Substitutions in an antibody Fv modelled against a RelE/ParE family toxin

The target was a type II toxin-antitoxin system RelE/ParE family toxin from Actinomycetes, or possibly one domain of it.

Target sequence: MRLVRRFHSEAELEFEAAVDWYDVQQPGLGDDFLQSVEEALEFVLEWPSIAPVVSGWDQEPEVRTQSVARFPYQVHFFLINHELIIVAIAHHRRRPNYWKGRV

Starting Fv, with the heavy and light chains each numbered sequentially: VH: QVHLVQSGAEVKEPGSSVTVSCKASGGIFKFSVISWVRQAPGQGLEWMGGIVLRYGTTTSAQRFQGRVTFTADESTTTVYMDLSSLRSDDTAVYYCARSRGLLLNYDDEHRFRKFQSWGQGTLVTVSS VL: EIVMTQSPATLSLSSGERATLSCRASRSIGNRLAWYQQKPGQAPRLLIYDAGILNTGFSARFAGSGSGTEFTLTISSLQSEDSAIYYCQQYFSDDPYTFGQGTKVEIK

Folding the sequences together gives this model.
């Protein structure tokens, strides 16, 4: 039984923008960020029920969150029909639940 | 930012082959897509093809198929372009250029690419 | 193959003037368009991507716009360092990826 990951289109755009932003800060940092996000995604694909539900989110579908190592980001996702949908690559300082319209 | 440093200028005879190297630094090699773009004297830019380093897969523009090969050496973080059966209209500056390979879904492999970093260029002159 | 057509071929303007460069695709490419700046003896530099996003390291004097088949690069107040050849490039289709023929911007 294998989950297939998919990005919401707005999550994809913000992820690419964040990677590009880190490239500007320091050579190679964008790739380091990409690696840390990929590792978070591999973990949640293997163990989707370990990640906690987003704090204060009491709506359907259940949205869970996983921290990105080394970087102030969270991956927010939900499960539907054997898919893991990434709704956000969210910087810690973004407004809570800014991504709610993507669910 | 990934930095790309290319091998030096070459002068070649018609019918011979050339190898241009492109060493990458400042990033994670497997997340690069390295394209090759050439520019004949006084002319515009022409994409030749490239290599997706995460999977080792290559693509060549139709007009170069059968003459161009792209390879990579992860241990030296270097990509190679081999162009064979050289003729005078292959005289050009050859650039390597990097795009980031955000391969987000298996079926989304065609999201190439703006060329974010460029090598300094390698002049290949094919004498007559 | 998607043909990218730029106009004008050469744009000669005085410092401080507004420059407008056009790029047309032979079919719709959505917003998958980049602009590159190339100065003599140098490699191209990525200036704008996704039609309108300014790459880091360039002045806000540069702006891109357009979608589908018609795209525009504007330089709001031309400076001497902007003298270069500008290329548009589509990355909608890799069969193959194609560039326009370039617009040379000159300062009188």
């Amino acid at each position: 039984m294998r989950l297939v990951r998919r990005f919401h289109s707005e999550a994809e755009l913000e992820f690419e923008a964040a990677v590009d932003w880190y490239d500007v800060q320091q050579p190679g940092l964008g790739d380091d960020f990409l690696q840390s996000v990929e590792e978070a995604l591999e973990f949640v694909l293997e163990w989707p029920s370990i990640a906690p539900v987003v704090s204060g989110w009491d709506q359907e579908p259940e949205v869970r969150t996983q921290s990105v190592a080394r970087f102030p980001y969270q991956v927010h996702f939900f499960l539907i029909n054997h898919e893991l949908i990434i709704v956000a690559i969210a910087h810690h300082r973004r407004r809570p639940n800014y991504w709610k319209g993507r669910v | 930012q990934v930095h790309l440093v290319q091998s030096g200028a070459e002068v070649k005879e018609p019918g011979s082959s050339v190898t241009v190297s492109c060493k990458a630094s400042g990033g994670i090699f497997k997340f690069s897509v390295i394209s090759w773009v050439r520019q004949a004297p006084g002319q515009g830019l022409e994409w030749m093809g490239g290599i997706v380093l995460r999977y080792g897969t290559t693509t060549s523009a139709q007009r170069f198929q059968g003459r161009v090969t792209f390879t990579a050496d992860e241990s030296t973080t270097t990509v190679y372009m081999d162009l064979s059966s050289l003729r005078s209209d292959d005289t050009a500056v050859y650039y390597c250029a990097r795009s980031r390979g955000l391969l987000l879904n298996y079926d989304d492999e065609h999201r190439f690419r703006k060329f974010q970093s460029w090598g300094q260029g390698t002049l290949v002159t094919v004498s007559s | 193959e998607i043909v990218m057509t730029q106009s004008p071929a050469t744009l000669s303007l005085s410092s401080g003037e507004r420059a407008t460069l056009s790029c047309r695709a032979s079919r719709s490419i959505g917003n998958r368009l980049a602009w590159y700046q190339q100065k003599p003896g140098q490699a191209p530099r990525l200036l704008i991507y996704d039609a309108g996003i300014l790459n880091t390291g360039f002045s806000a004097r540069f702006a891109g716009s357009g979608s589908g088949t018609e795209f525009t690069l504007t330089i709001s107040s031309l400076q001497s360092e902007d003298s270069a050849i500008y290329y548009c490039q589509q990355y909608f289709s890799d069969d193959p990826y194609t560039f326009g023929q370039g617009t040379k911007v000159e300062i009188k």

All structures and effects on binding described here were computed, and none was measured.

Step 1. Threonine in place of heavy Ile28, in CDR-H1, left predicted affinity about where it had been. The isoleucine had made a backbone hydrogen bond to target Asp31 and had also rested against that residue. The smaller, more polar threonine kept the hydrogen bond and gave up the packing, which suggested that the packing contributed little. The starting design remained the running best.

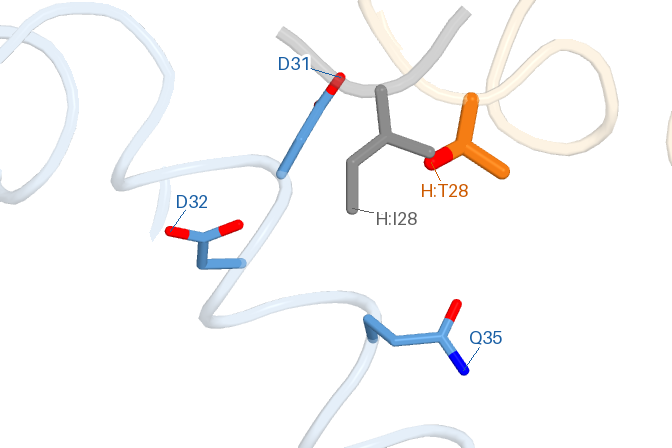
Threonine in place of heavy Ile28 near target Asp31, Asp32 and Gln35, with the old side chain in gray, the new one in orange and target residues in blue. The close-ups each come from a single predicted structure, whose polar contacts are dashed; the text follows the consensus of the predictions, so the two can differ.

Step 2. With alanine in place of heavy Gly26, also in CDR-H1, predicted affinity hardly moved. Neither residue made steady contact with the target, although the surrounding interface shifted. Heavy Lys30 formed a salt bridge with target Glu42, heavy Phe31 reached target Glu38, and light Tyr49 settled against target Asp20, while heavy Ile28 lost its backbone hydrogen bond to target Asp31. These changes brought no net benefit, and the alanine was not retained.

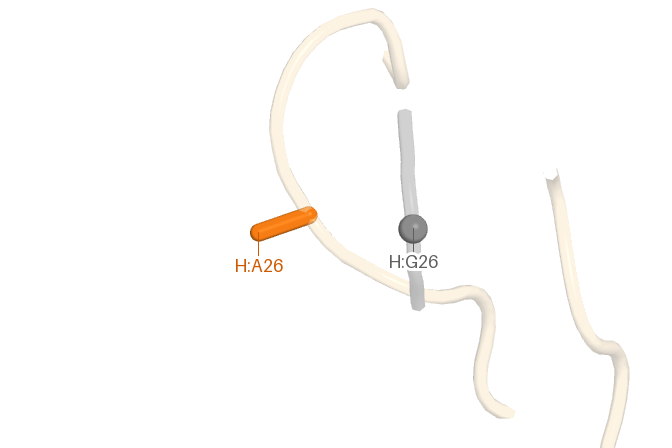
Alanine in place of heavy Gly26, with the old binder laid onto the new pose and no target residue close enough to be drawn.

Step 3. Tryptophan in place of heavy Tyr106, in CDR-H3, made no appreciable difference to predicted affinity. The tyrosine had lacked a steady partner on the target, and the larger ring only grazed target Val4. An aromatic side chain generally helps when its face can be buried, and this one apparently found too little surface to cover. The tyrosine was kept.

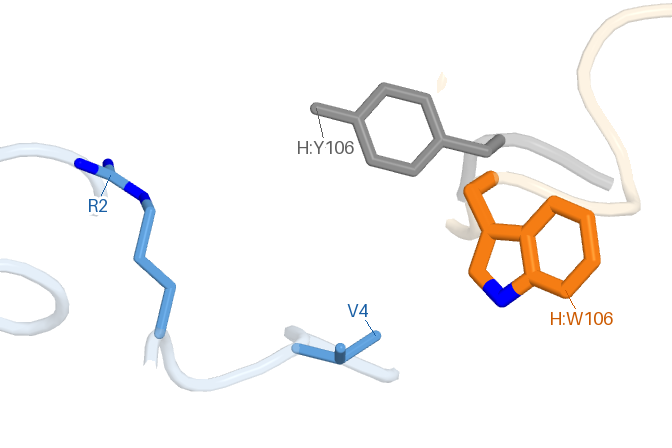
Tryptophan in place of heavy Tyr106, shown with target Arg2 and Val4.

Step 4. Predicted affinity was essentially unchanged by serine in place of heavy Gly26. Like glycine and alanine, serine made no lasting contact with the target. Much of the rearrangement from step 2 recurred: heavy Lys30 paired with target Glu42, heavy Phe31 met target Glu38, and the backbone hydrogen bond from heavy Ile28 to target Asp31 disappeared. Heavy Gln1 also came to lie against target Pro27. Position 26 seemed to tolerate small residues without preferring any, and the starting design stayed in place.

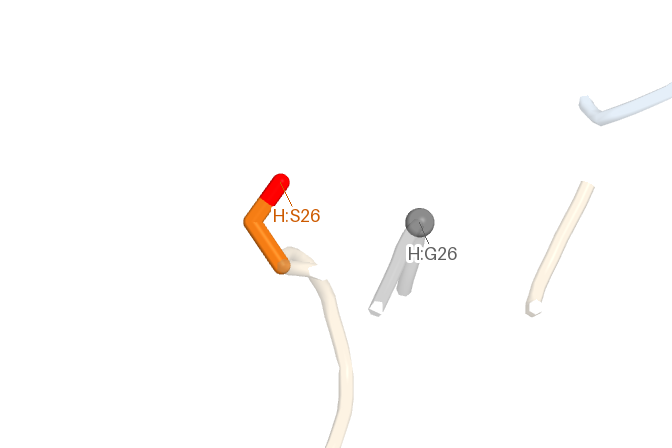
Serine in place of heavy Gly26, with the old binder superimposed on the new pose and no target residue within drawing range.

Step 5. Lysine in place of heavy Ile28 neither raised nor lowered predicted affinity noticeably. It preserved the backbone hydrogen bond and the packing with target Asp31, and extended to target Gln35. Despite the nearby acid, it formed no salt bridge. Isoleucine, threonine and lysine had all made the same main-chain bond and fared alike, so side-chain identity appeared to matter little here. The substitution was set aside.

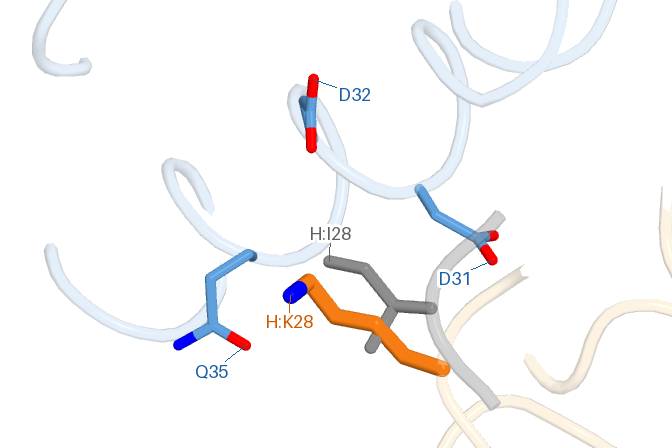
Lysine in place of heavy Ile28, shown with target Asp31, Asp32 and Gln35.

Step 6. Proline in place of heavy Leu103, in CDR-H3, raised predicted affinity. The leucine had only brushed target Arg5. The proline made a backbone hydrogen bond to that strand residue and nestled against target Phe15 and Leu34, both in helices. Elsewhere, heavy Lys30 gained a salt bridge with target Glu38. Since proline has no amide hydrogen, its backbone bond would have come from the carbonyl. Its ring restricts the main chain, and it plausibly held the loop in a shape that presented this carbonyl while covering the hydrophobic patch. This design became the running best.

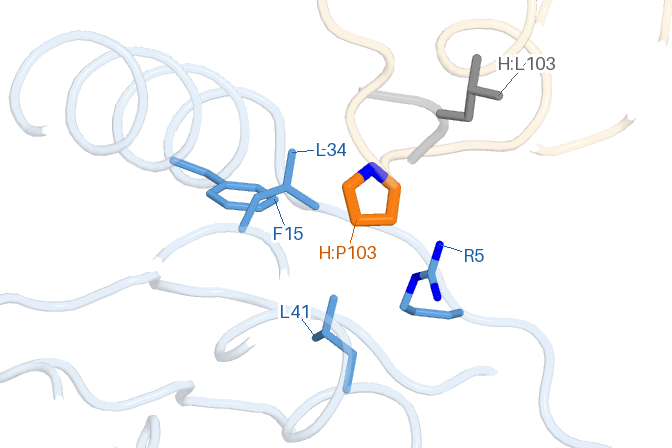
Proline in place of heavy Leu103, shown with target Arg5, Phe15, Leu34 and Leu41.

Step 7. Aspartate in place of heavy Tyr106 left predicted affinity level with that of the running best. Whereas the tyrosine had made no steady contact, the aspartate engaged target Arg5 through a salt bridge, packing, and hydrogen bonds to its backbone, including a link between the main chains. These contacts did not explain the neutral result, although the cost of removing water from charged groups may have offset them. The aspartate was not carried forward.

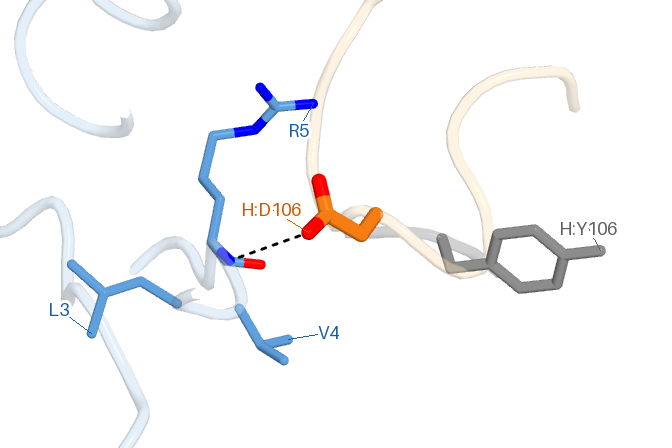
Aspartate in place of heavy Tyr106, shown with target Leu3, Val4 and Arg5.

Step 8. Little happened to predicted affinity with threonine in place of heavy Leu53, in CDR-H2. Neither side chain engaged the target consistently. Heavy Lys30 acquired a hydrogen bond to target Gln35 and light Tyr49 leaned against target Asp20, but these indirect additions apparently counted for little. The running best was unchanged.

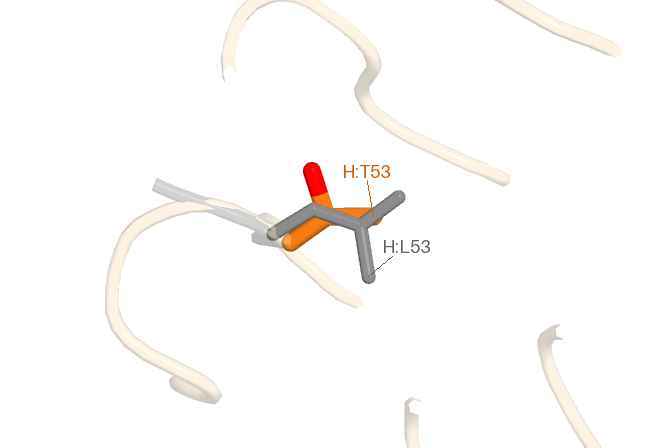
Threonine in place of heavy Leu53, with no target residue near enough to be drawn.

Step 9. Tyrosine in place of heavy Phe31, in CDR-H1, gave about the same predicted affinity. Both rings lay across target Asp31, Leu34, Gln35 and Glu38. The tyrosine added a hydrogen bond to target Glu38, while heavy Lys30 lost its salt bridge to that same residue. The glutamate thus seemed to have traded one polar partner for another, with the aromatic packing intact. Phenylalanine was retained.

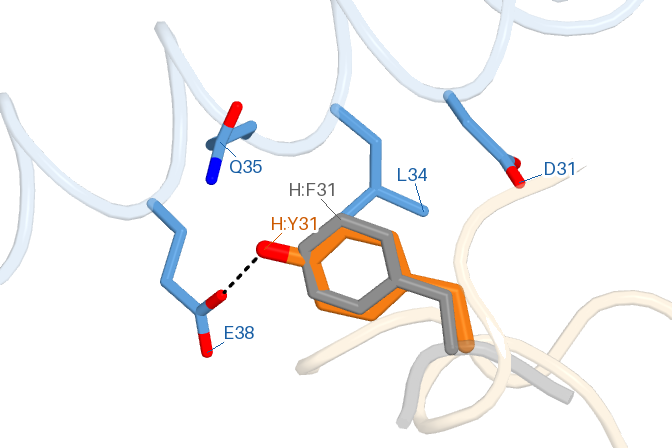
Tyrosine in place of heavy Phe31, shown with target Asp31, Leu34, Gln35 and Glu38.

Step 10. Predicted affinity rose with leucine in place of heavy Phe112, in CDR-H3. The phenylalanine had had no steady contact, whereas the leucine lay against target Glu16. The rest of the loop also adjusted. Heavy Asn105 gained packing and a backbone hydrogen bond with target Glu12, and heavy Asp108 came against the same glutamate. In exchange, heavy Leu104 lost its backbone hydrogen bond to target Arg5 and its packing with target Phe7, and heavy Lys114 lost a salt bridge to target Asp20. Replacing the rigid ring may have let the loop sit better along the helix bearing target Glu12 and Glu16, although the direct and indirect effects could not be separated. The leucine joined heavy Pro103 in the running best.

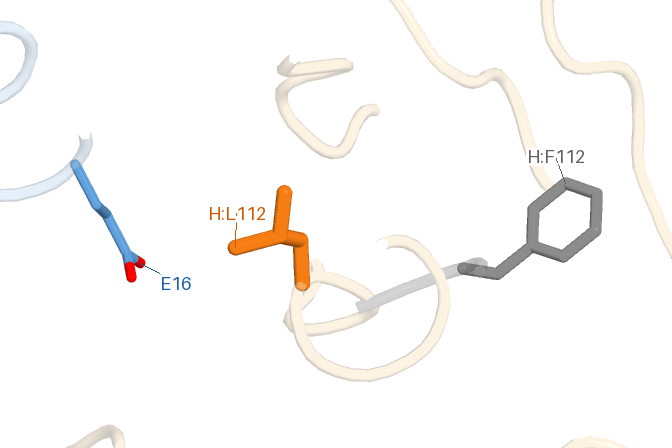
Leucine in place of heavy Phe112 beside target Glu16, with the old binder laid onto the new pose.

Step 11. Aspartate in place of heavy Tyr106, now in the design carrying heavy Leu112, lowered predicted affinity. The tyrosine had again been without a steady contact, and the aspartate merely skimmed target Val4, making none of the bonds to target Arg5 seen in step 7. Heavy Leu104 regained target Phe7, but heavy Leu102 parted from target Val19, and heavy Asn105 lost its packing and backbone hydrogen bond with target Glu12. The substitution may have disturbed the newly adjusted loop without supplying a compensating interaction. It was discarded.

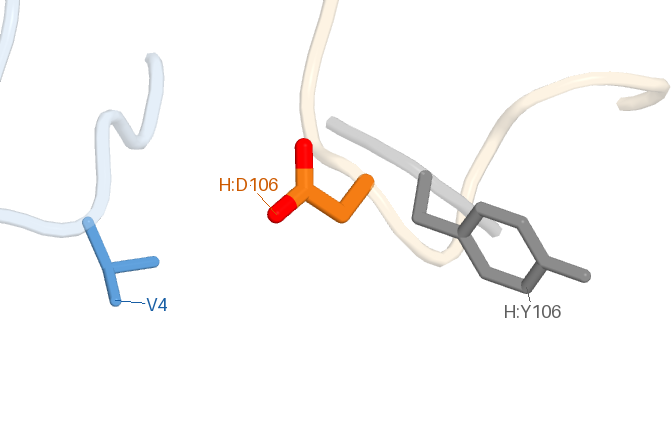
Aspartate in place of heavy Tyr106, shown with target Val4.

Step 12. Valine in place of light Phe92, in CDR-L3, had no clear effect on predicted affinity. Neither residue was in steady contact with the target. Heavy Lys114 recovered its salt bridge with target Asp20, light Arg32 formed one with target Glu16, and light Asp50 no longer sat close to the like charge of that glutamate. These shifts looked electrostatically favorable, so the contacts left the flat outcome unexplained. The running best stood.

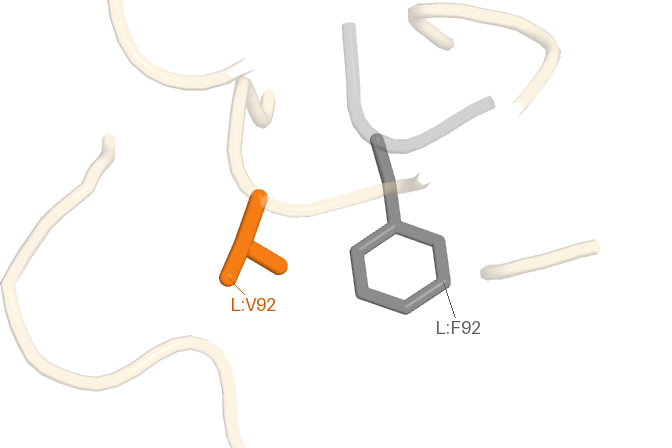
Valine in place of light Phe92, with no target residue close enough to appear.

Step 13. With arginine in place of heavy Leu112, predicted affinity rose. The leucine had offered target Glu16 only nonpolar contact. The arginine preserved that packing and added a salt bridge, although heavy Leu102 lost touch with target Val19. The progression from phenylalanine through leucine to arginine suggested that this position benefited first from reaching the glutamate and then from complementing its charge. Arginine suits both roles, having an aliphatic stem and a positively charged tip. It was carried forward with heavy Pro103 as the running best.

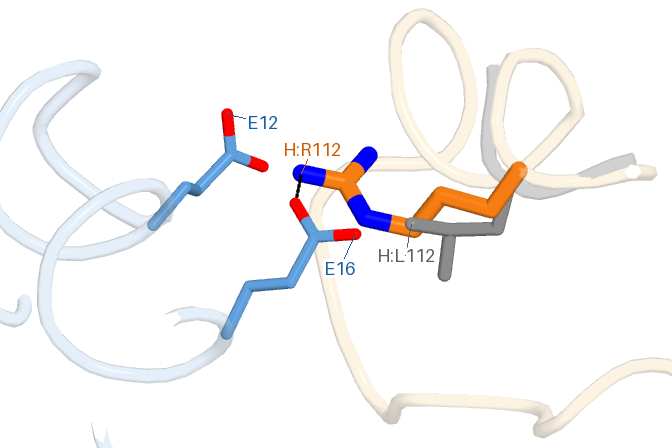
Arginine in place of heavy Leu112, shown with target Glu12 and Glu16.

Step 14. Aspartate in place of heavy Tyr106, this time alongside heavy Arg112, caused a large fall in predicted affinity. Neither residue at position 106 held a steady contact. Heavy Leu104 regained its backbone hydrogen bond to target Arg5, but heavy Asn105 lost its packing and backbone hydrogen bond with target Glu12, and heavy Asp108 also withdrew from that residue. The same substitution had been neutral when it paired with target Arg5, and unfavorable in both designs where it did not and the loop loosened from target Glu12. An indirect effect on loop shape was therefore plausible, though the contacts did not fully account for the size of this fall. The tyrosine stayed.

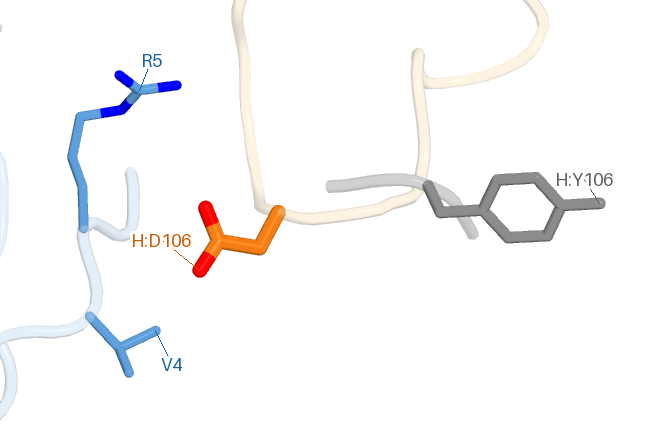
Aspartate in place of heavy Tyr106 near target Val4 and Arg5, with the old binder overlaid on the new pose.

Step 15. Predicted affinity held roughly steady with aspartate in place of heavy Asn105, in CDR-H3. The asparagine had lain against target Arg6, Phe7 and Glu12, hydrogen bonding to the backbone of Phe7 and, through both main chain and side chain, to Glu12. The aspartate, which lacks a side-chain hydrogen bond donor, exchanged this network for a salt bridge with target Arg6. The new charge pair may have made up for the loss, and the result cautioned against treating the asparagine's contacts as indispensable. The substitution was not adopted.

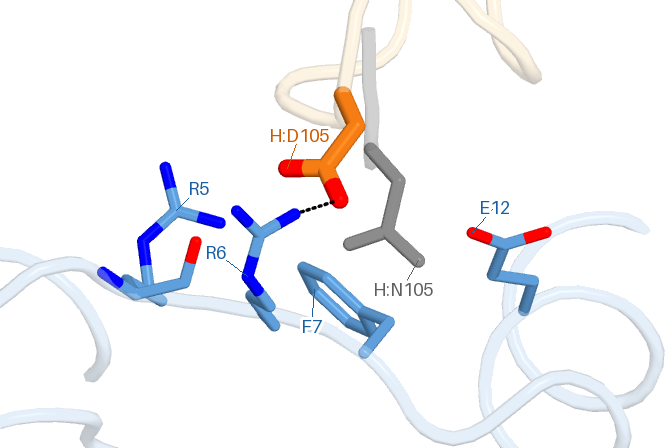
Aspartate in place of heavy Asn105, shown with target Arg5, Arg6, Phe7 and Glu12.

Step 16. Valine in place of light Pro96, in CDR-L3, brought predicted affinity down. Neither residue made steady contact with the target. Heavy Asn105 lost its packing with target Glu12, yet heavy Leu102 gained target Phe15, and salt bridges appeared between heavy Lys114 and target Asp20 and between light Arg32 and target Glu16. The contacts offered no clear explanation. This part of CDR-L3 usually lies near the heavy chain, so the proline may have helped to support the binding loops. It was kept.

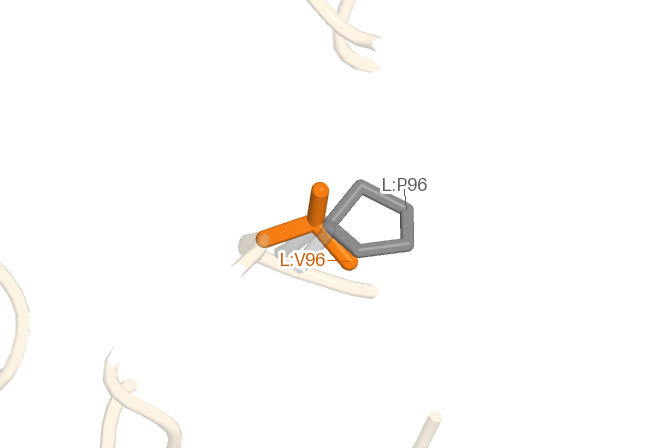
Valine in place of light Pro96, with the old binder laid onto the new pose and no target residue near enough to be shown.

The best design overall was that of step 13, which differed from the start by proline in place of heavy Leu103 and arginine in place of heavy Phe112. Its predicted affinity was far higher than that of the starting Fv, and its interface was modelled with confidence.

Final sequence: VH: QVHLVQSGAEVKEPGSSVTVSCKASGGIFKFSVISWVRQAPGQGLEWMGGIVLRYGTTTSAQRFQGRVTFTADESTTTVYMDLSSLRSDDTAVYYCARSRGLPLNYDDEHRRRKFQSWGQGTLVTVSS VL: EIVMTQSPATLSLSSGERATLSCRASRSIGNRLAWYQQKPGQAPRLLIYDAGILNTGFSARFAGSGSGTEFTLTISSLQSEDSAIYYCQQYFSDDPYTFGQGTKVEIK

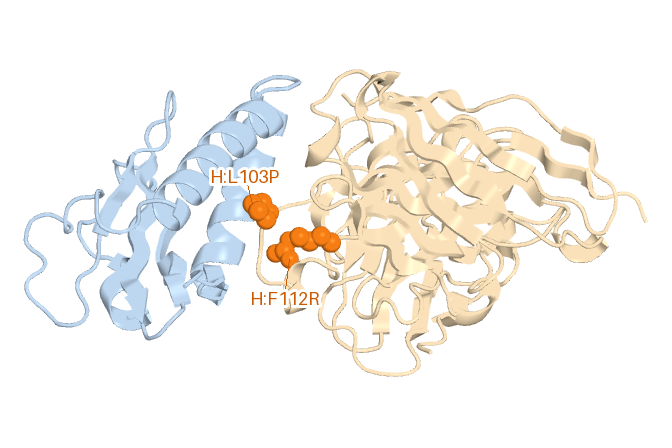
The whole final complex, with the target in pale blue, the binder in pale orange and the side chains that differ from the start as orange spheres.

Taken together, the predictions favored an interface carried by the heavy chain, chiefly CDR-H3, with nonpolar residues on the target's hydrophobic patch and positive charges on the acids around it. Heavy Leu102, Pro103 and Leu104 together covered target Phe7, Phe15 and Leu34, with proline preferred to leucine at position 103, where the backbone bonded to target Arg5. Heavy Phe31 extended the cover over target Leu34 and Gln35, and tyrosine served equally well. Heavy Asn105 linked target Arg6, Phe7 and Glu12, and aspartate was an acceptable alternative.

On the acidic helices, the predictions favored a long, basic side chain at heavy position 112, facing target Glu16 together with heavy Lys114. Heavy Arg98 and Arg100 paired with target Asp31, Arg100 also with target Asp23, and heavy Arg54 with target Glu38, although these other basic residues were never varied. Heavy position 28 contributed a backbone bond and accepted varied side chains. The substitutions tried at heavy positions 26 and 53 and light position 92 offered nothing. Those to avoid were aspartate at heavy position 106, once position 112 held leucine or arginine, and valine in place of light Pro96. Both lowered predicted affinity at positions with little or no direct contact with the target.